# Substitutions in a minibinder against a PROP1-like PPR protein

The starting design was a 76-residue helical minibinder, modelled against a PROP1-like PPR domain-containing protein from flowering plants (Mesangiospermae).

Target sequence, possibly a single domain: MKPKRADWLLVLKELKAMDSLLLTEVLEYALLQDSFEANVRDYTKLIHIYSKQKLLQKAEDAFHAMKSRGFPCDQVMLTALMDMYSKAGDLTRAKEIFQEIILLGLPLDKRAYGSMVMAYIRADMLDKAEELIKEMEDQQPDSGIGEFDIQCMGTTGF

Starting design: SRRLRRISEGLARHADEALREARAIGGRDPRRHRQLVNRAEIKIYFAQAFIDAAGGSPRMDRILRRLRRRLARAQQ

Modelled complex:
Amino acid sequence: MKPKRADWLLVLKELKAMDSLLLTEVLEYALLQDSFEANVRDYTKLIHIYSKQKLLQKAEDAFHAMKSRGFPCDQVMLTALMDMYSKAGDLTRAKEIFQEIILLGLPLDKRAYGSMVMAYIRADMLDKAEELIKEMEDQQPDSGIGEFDIQCMGTTGF
Amino acid sequence: SRRLRRISEGLARHADEALREARAIGGRDPRRHRQLVNRAEIKIYFAQAFIDAAGGSPRMDRILRRLRRRLARAQQ
């Protein structure tokens, strides 16, 4: 019996709707099947699910598996990964993702800058956070994501 | 193999739950009944696919045969 992509999407939709713990198991298996015809968005869904569950190693494994298969990284996925590492206090990996976005020529948006700024602040690296805020302000002058805006708004992340 | 078998068993349990709820509803809510039966059918289909990928299982063959009979009855 060989399921088609539509069959896979149907069962994955059902598992998601019922909040089944099988969702990631089935999606991981489907990603390896030729009949699923995986794309980068399928990996983004898996990485997002693992990020919400705070399963950093599984999110990393999915990201590396995607890269090893030659799928291009997109900005949405990289920003989500960076935010995951920032909230987990893994400054090193957050920085690696931030640099990857730059090296790929992908746009850095307010969320990406904000996540990286907060990663530096949590690490007590205020000089680096300040440099990044200035860089963002130079590139996006009316963004409003200054150090005083973070403190004044009482927001510590997303 | 062992992981694939566990996934198949989980899907079979989900299908069993859906068919039990469909039987309990009966004719009182035809839309809900049809929805539950369709959900069970998809899960049975994939439970079979996963156990085939695991190299088969006599236990799962019996479970899936029973589920398919219940599905057919519910679809009438």
């Amino acid at each position: 019996m060989k399921p088609k992509r539509a069959d896979w999407l149907l069962v994955l939709k059902e598992l998601k709707a019922m909040d089944s713990l099988l969702l990631t198991e089935v999606l991981e298996y489907a990603l390896l099947q030729d009949s699923f015809e995986a794309n980068v968005r399928d990996y983004t869904k898996l990485i997002h699910i693992y990020s919400k569950q705070k399963l950093l190693q599984k999110a990393e494994d999915a990201f590396h598996a995607m890269k090893s298969r030659g799928f291009p990284c997109d900005q949405v996925m990289l920003t989500a990964l960076m935010d995951m590492y920032s909230k987990a206090g893994d400054l090193t990996r957050a920085k690696e993702i931030f640099q990857e976005i730059i090296l790929l020529g992908l746009p850095l948006d307010k969320r990406a800058y904000g996540s990286m700024v907060m990663a530096y602040i949590r690490a007590d690296m205020l000089d680096k956070a300040e440099e990044l805020i200035k860089e963002m302000e130079d590139q996006q002058p009316d963004s409003g994501i200054g150090e005083f805006d973070i403190q004044c708004m009482g927001t510590t992340g997303f | 193999s062992r992981r694939l078998r566990r996934i198949s068993e989980g899907l079979a349990r989900h299908a069993d739950e859906a068919l039990r709820e469909a039987r309990a509803i009966g004719g009182r809510d035809p839309r809900r009944h049809r929805q539950l039966v369709n959900r069970a059918e998809i899960k049975i289909y994939f439970a079979q696919a996963f156990i085939d990928a695991a190299g088969g299982s006599p236990r799962m063959d019996r479970i899936l045969r029973r589920l398919r009979r219940r599905l057919a009855r519910a679809q009438q």

Every structure and binding outcome described here was predicted by computation, and none was measured.

Two binder helices lay against the target. From the first, Leu4, Ile7 and Leu11 rested on the target's Tyr29, Glu25, Leu15 and Leu22, flanked by polar contacts from the binder's Arg3 and His14. From the second, Ile42, Tyr45, Phe46 and Phe50 covered a largely nonpolar surface around the target's Pro3, Trp8 and Val11. The binder's Arg39 and Lys43 both formed salt bridges with the target's Glu14.

Each variant was made from, and compared with, the best design so far, called the working design.

## Valine in place of Phe50

The binder's Phe50, on the second helix, lay against the target's Trp8, Val26 and Tyr29. The predicted outcome of valine here was a loss of binding, so phenylalanine stayed. The variant could not be placed reliably on the target, but valine was probably too short to fill this aromatic patch.

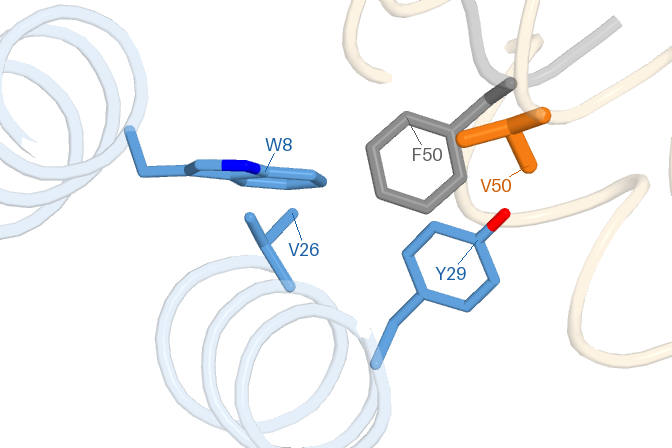
Valine (orange) in place of Phe50 (gray), with the target's Trp8, Val26 and Tyr29 in blue. In every panel, a dashed line is a polar contact in that particular model; the description keeps to bonds found in a majority of the models.

## Threonine in place of Ala49

The binder's Ala49, also on the second helix, had no consistent contact with the target. Threonine was expected to improve binding greatly, and this variant became the working design. The new side chain made no consistent contact either, so the contacts did not explain the gain.

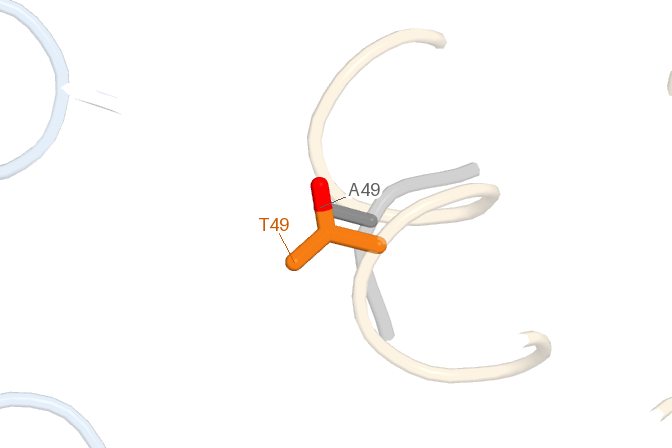
Threonine in place of Ala49, with no target residue near enough to show.

## Asparagine in place of Ala53

One turn further along, the binder's Ala53 grazed the target's Tyr29. In predicted binding, the asparagine variant was severely impaired, and it was dropped. No dependable pose emerged, though a larger, polar side chain may have fitted poorly beside the tyrosine ring.

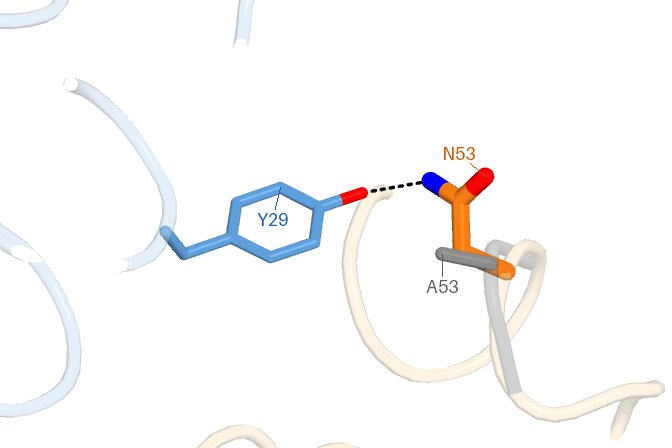
Asparagine in place of Ala53, with the target's Tyr29.

## Lysine in place of His14

On the binder's first helix, His14 touched the target's Met18 and Ser20 and formed a hydrogen bond with the serine. When lysine took its place, computed binding went down sharply, so histidine was kept. The variant's position was uncertain. A flexible, charged chain plausibly could not reproduce the compact ring's combination of packing and hydrogen bonding.

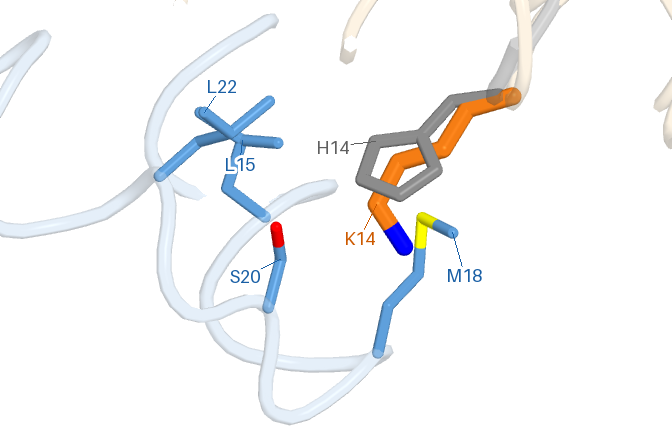
Lysine in place of His14, overlaid on the earlier design's pose, with the target's Leu15, Met18, Ser20 and Leu22.

## Threonine in place of Arg3

Near the start of the binder's first helix, Arg3 formed salt bridges with the target's Glu25 and Glu28. The prediction for threonine was that binding deteriorated greatly, and arginine remained. The complex was not modelled with confidence, but threonine probably lacked the reach to engage either glutamate.

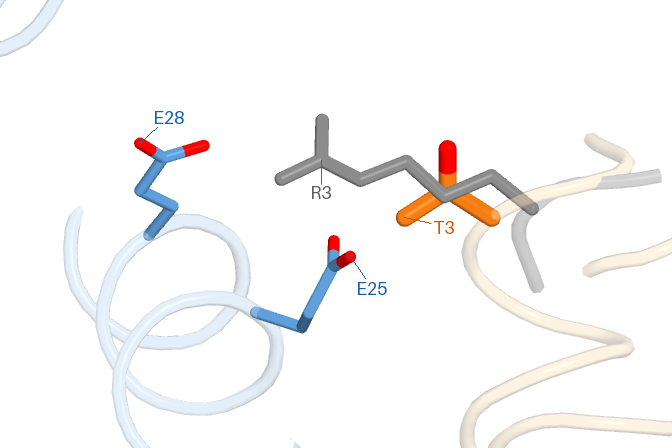
Threonine in place of Arg3, overlaid on the earlier design's pose, with the target's Glu25 and Glu28.

## Tryptophan in place of Glu17

The binder's Glu17, on the first helix, made no lasting contact with the target. The computed outcome of tryptophan was a loss of binding, and it was not retained. Tryptophan gained no steady partner, while the binder's His14 lost its packing against the target's Ser20. The bulky ring may have disturbed this neighbour, one turn away.

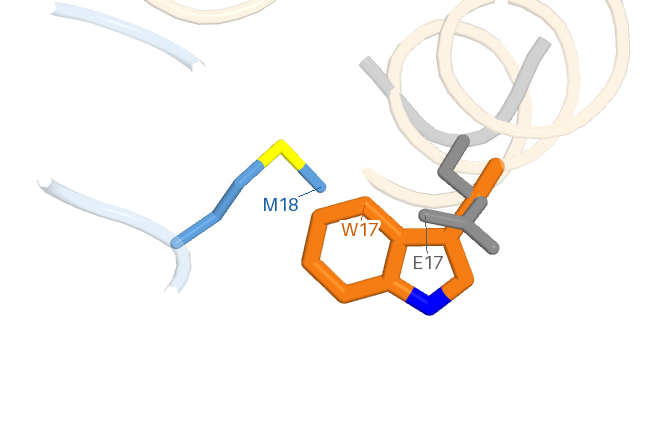
Tryptophan in place of Glu17, with the target's Met18.

## Leucine in place of Phe46

Phe46, on the binder's second helix, nestled among the target's Pro3, Asp7, Trp8 and Val11. Leucine was expected to weaken binding greatly, and the working design stood. No reliable pose was obtained. Since leucine is also nonpolar, the site probably depended on the ring's size and flat shape.

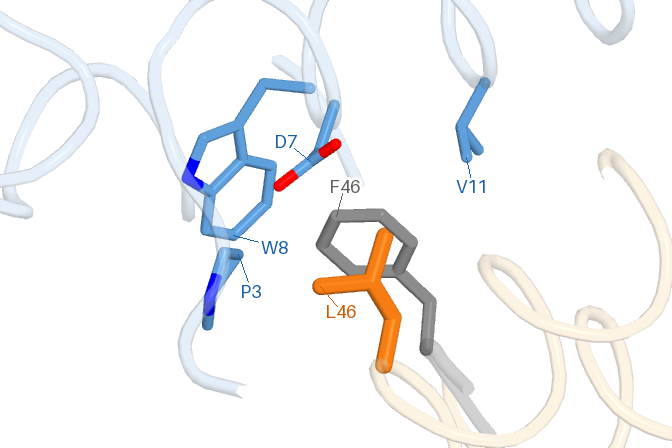
Leucine in place of Phe46, with the target's Pro3, Asp7, Trp8 and Val11.

## Leucine in place of Ile25

Ile25 sat on the binder's first helix, away from the target. In modelled binding, the leucine variant was essentially unchanged, and isoleucine stayed. Leucine likewise made no stable contact, as suited a conservative exchange outside the interface.

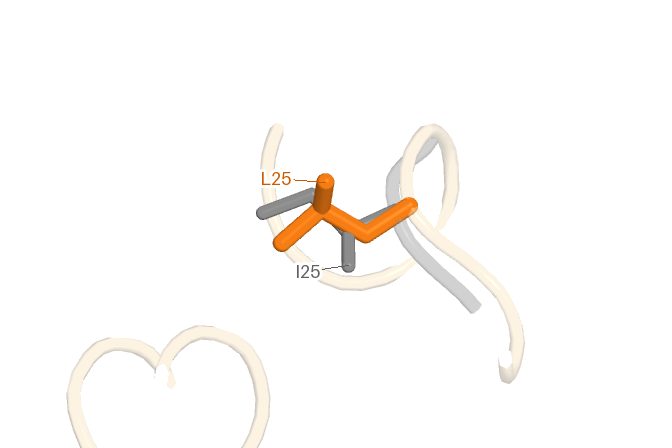
Leucine in place of Ile25, with no target residue near enough to show.

## Alanine in place of Arg3

This substitution put a methyl side chain where the binder's Arg3 had paired with the target's Glu25 and Glu28. With alanine there, predicted binding fell steeply, and the variant was set aside. As with threonine, the pose was unreliable, and the likely cause was a side chain too short to meet the acidic patch.

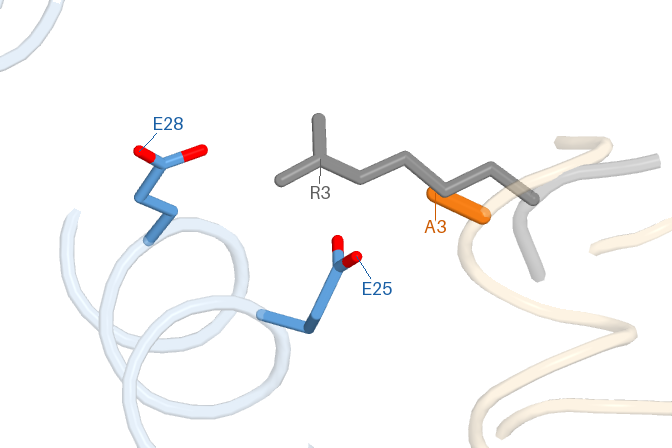
Alanine in place of Arg3, overlaid on the earlier design's pose, with the target's Glu25 and Glu28.

## Aspartate in place of Glu17

Aspartate kept the charge of the binder's Glu17, which had no steady target partner, on a shorter side chain. The computed result was that binding held about steady, so glutamate remained. Aspartate found no partner either, suggesting that the length of this acid mattered little.

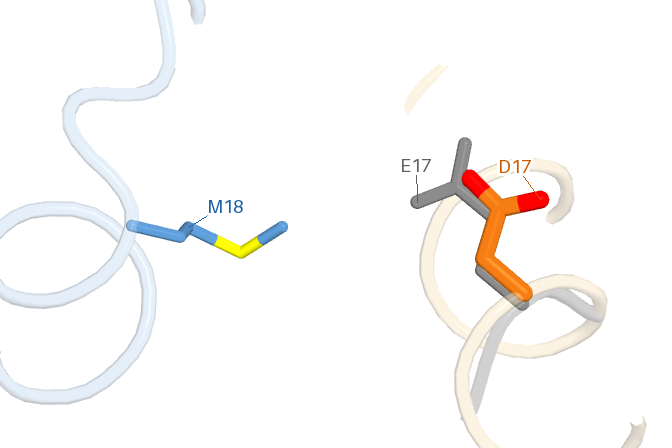
Aspartate in place of Glu17, with the target's Met18.

## Glutamate in place of Ala53

Glutamate added length and charge where the binder's Ala53 had brushed the target's Tyr29. The predicted outcome was a large loss of binding, and alanine was kept. Glutamate still only skimmed the tyrosine, so the contacts offered little explanation. Together with asparagine, it suggested that larger polar groups were unwelcome here.

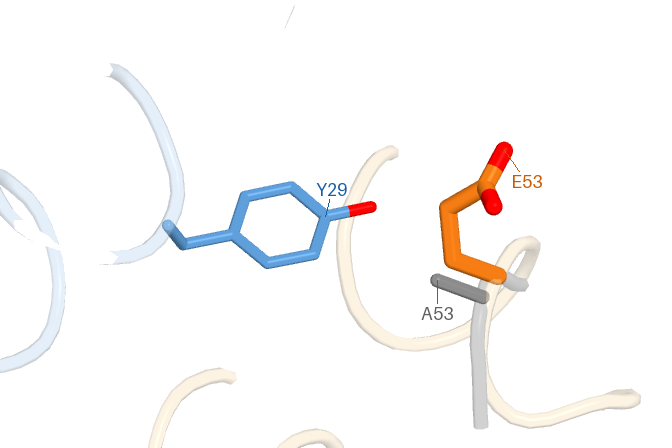
Glutamate in place of Ala53, with the target's Tyr29.

## Phenylalanine in place of Lys43

Lys43, on the binder's second helix, formed a salt bridge with the target's Glu14. Phenylalanine was expected to improve binding, and it joined Thr49 in the working design. Its ring lay against the target's Val11, Glu14, Leu15 and Met18. Lysine's charge may have been ill suited to this mostly nonpolar patch, especially as the binder's Arg39 already paired with the same glutamate.

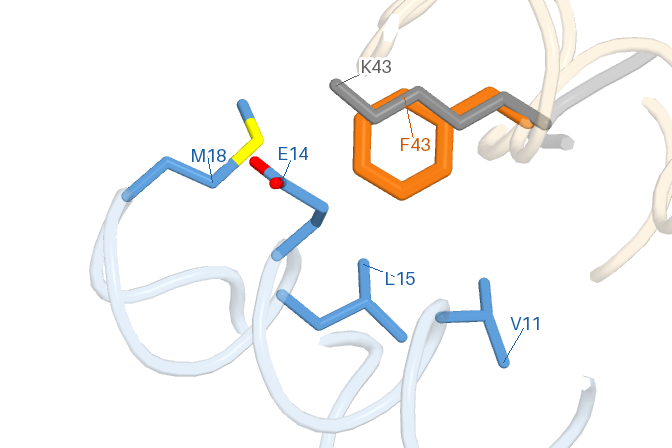
Phenylalanine in place of Lys43, with the target's Val11, Glu14, Leu15 and Met18.

## Arginine in place of Ala24

Ala24, on the binder's first helix, lay clear of the target. In predicted binding, the arginine variant was little changed, and it was not carried forward. Arginine formed no lasting contact, presumably because the position was too far from the interface.

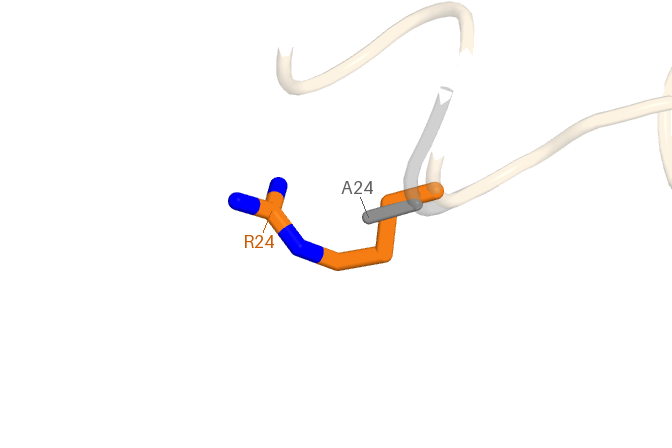
Arginine in place of Ala24, with no target residue near enough to show.

## Asparagine in place of Phe43

The binder's new Phe43 covered the target's Val11, Glu14, Leu15 and Met18. When asparagine replaced it, computed binding stayed roughly put, and phenylalanine was retained. Asparagine only grazed the target's Leu15 and Met18, while the binder's Ile42 gained contact with the target's Glu14. The earlier improvement therefore may have owed more to removing lysine than to adding a ring.

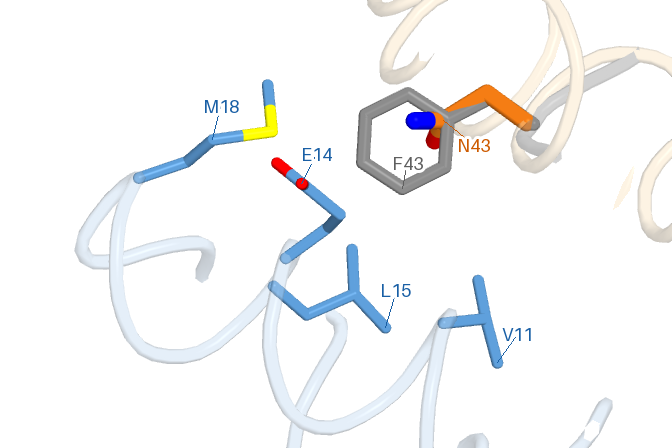
Asparagine in place of Phe43, with the target's Val11, Glu14, Leu15 and Met18.

## Histidine in place of Arg3

Histidine placed a mostly neutral ring where the binder's Arg3 had bridged the target's Glu25 and Glu28. The prediction was that binding held roughly steady, and arginine stayed. Histidine rested against the target's Glu25 without either salt bridge, and the binder's Tyr45 gained a hydrogen bond to the backbone of the target's Lys2. These contacts may have compensated in a way that the shorter threonine and alanine could not.

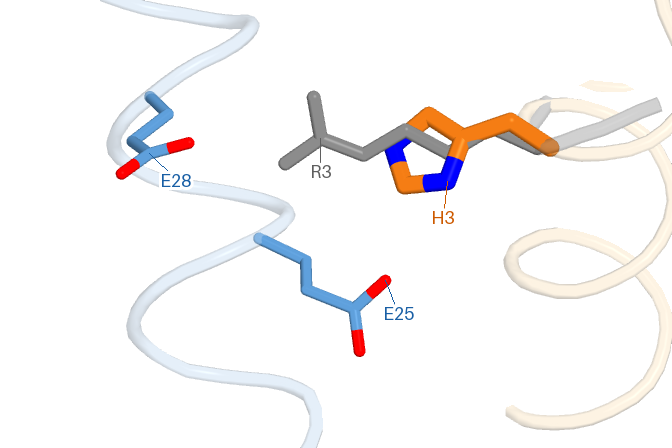
Histidine in place of Arg3, with the target's Glu25 and Glu28.

## Leucine in place of Phe43

Leucine offered a smaller nonpolar group where the binder's Phe43 met the target's Val11, Glu14, Leu15 and Met18. The modelled outcome was no real change in binding, so phenylalanine remained. Leucine made only glancing contact with the three nonpolar residues, again suggesting that extensive packing here was optional.

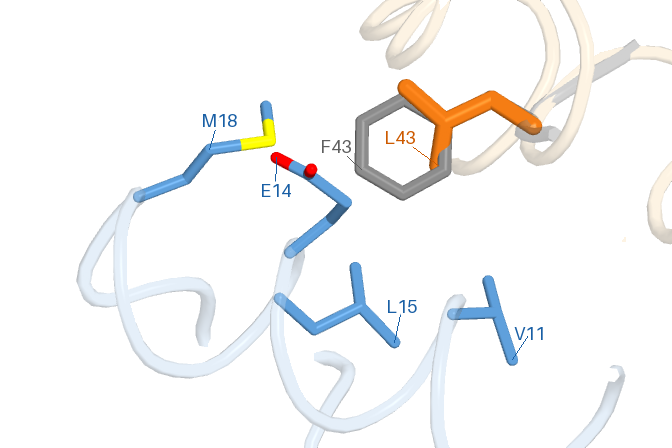
Leucine in place of Phe43, with the target's Val11, Glu14, Leu15 and Met18.

## Threonine in place of Ala49 with phenylalanine in place of Lys43

The best design carried these two substitutions and was predicted to bind far better than the starting design, with a confidently modelled interface.

Final design: SRRLRRISEGLARHADEALREARAIGGRDPRRHRQLVNRAEIFIYFAQTFIDAAGGSPRMDRILRRLRRRLARAQQ

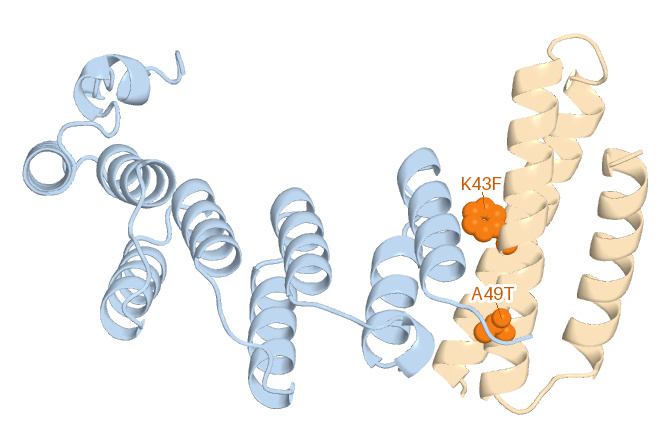
The final complex, with the target pale blue, the binder pale orange, and the binder's Phe43 and Thr49 side chains as orange spheres.

The predictions favored an aromatic core, with the binder's Phe46 and Phe50 against the surface around the target's Trp8. Smaller aliphatic replacements fared worse at both positions. Threonine was strongly preferred to alanine at binder position 49. It touched the target's Pro3 in the final model, although that contact was not steady when the gain first appeared. At binder position 43, phenylalanine outperformed lysine, and asparagine and leucine served about as well as phenylalanine.

On the binder's first helix, the predictions favored histidine over lysine at position 14, beside the target's Met18 and Ser20, and arginine or histidine at position 3, within reach of the target's Glu25. Binder positions 24 and 25 tolerated the substitutions tried. The changes to avoid in the binder were short side chains at position 3, tryptophan at position 17, and larger polar residues in place of Ala53.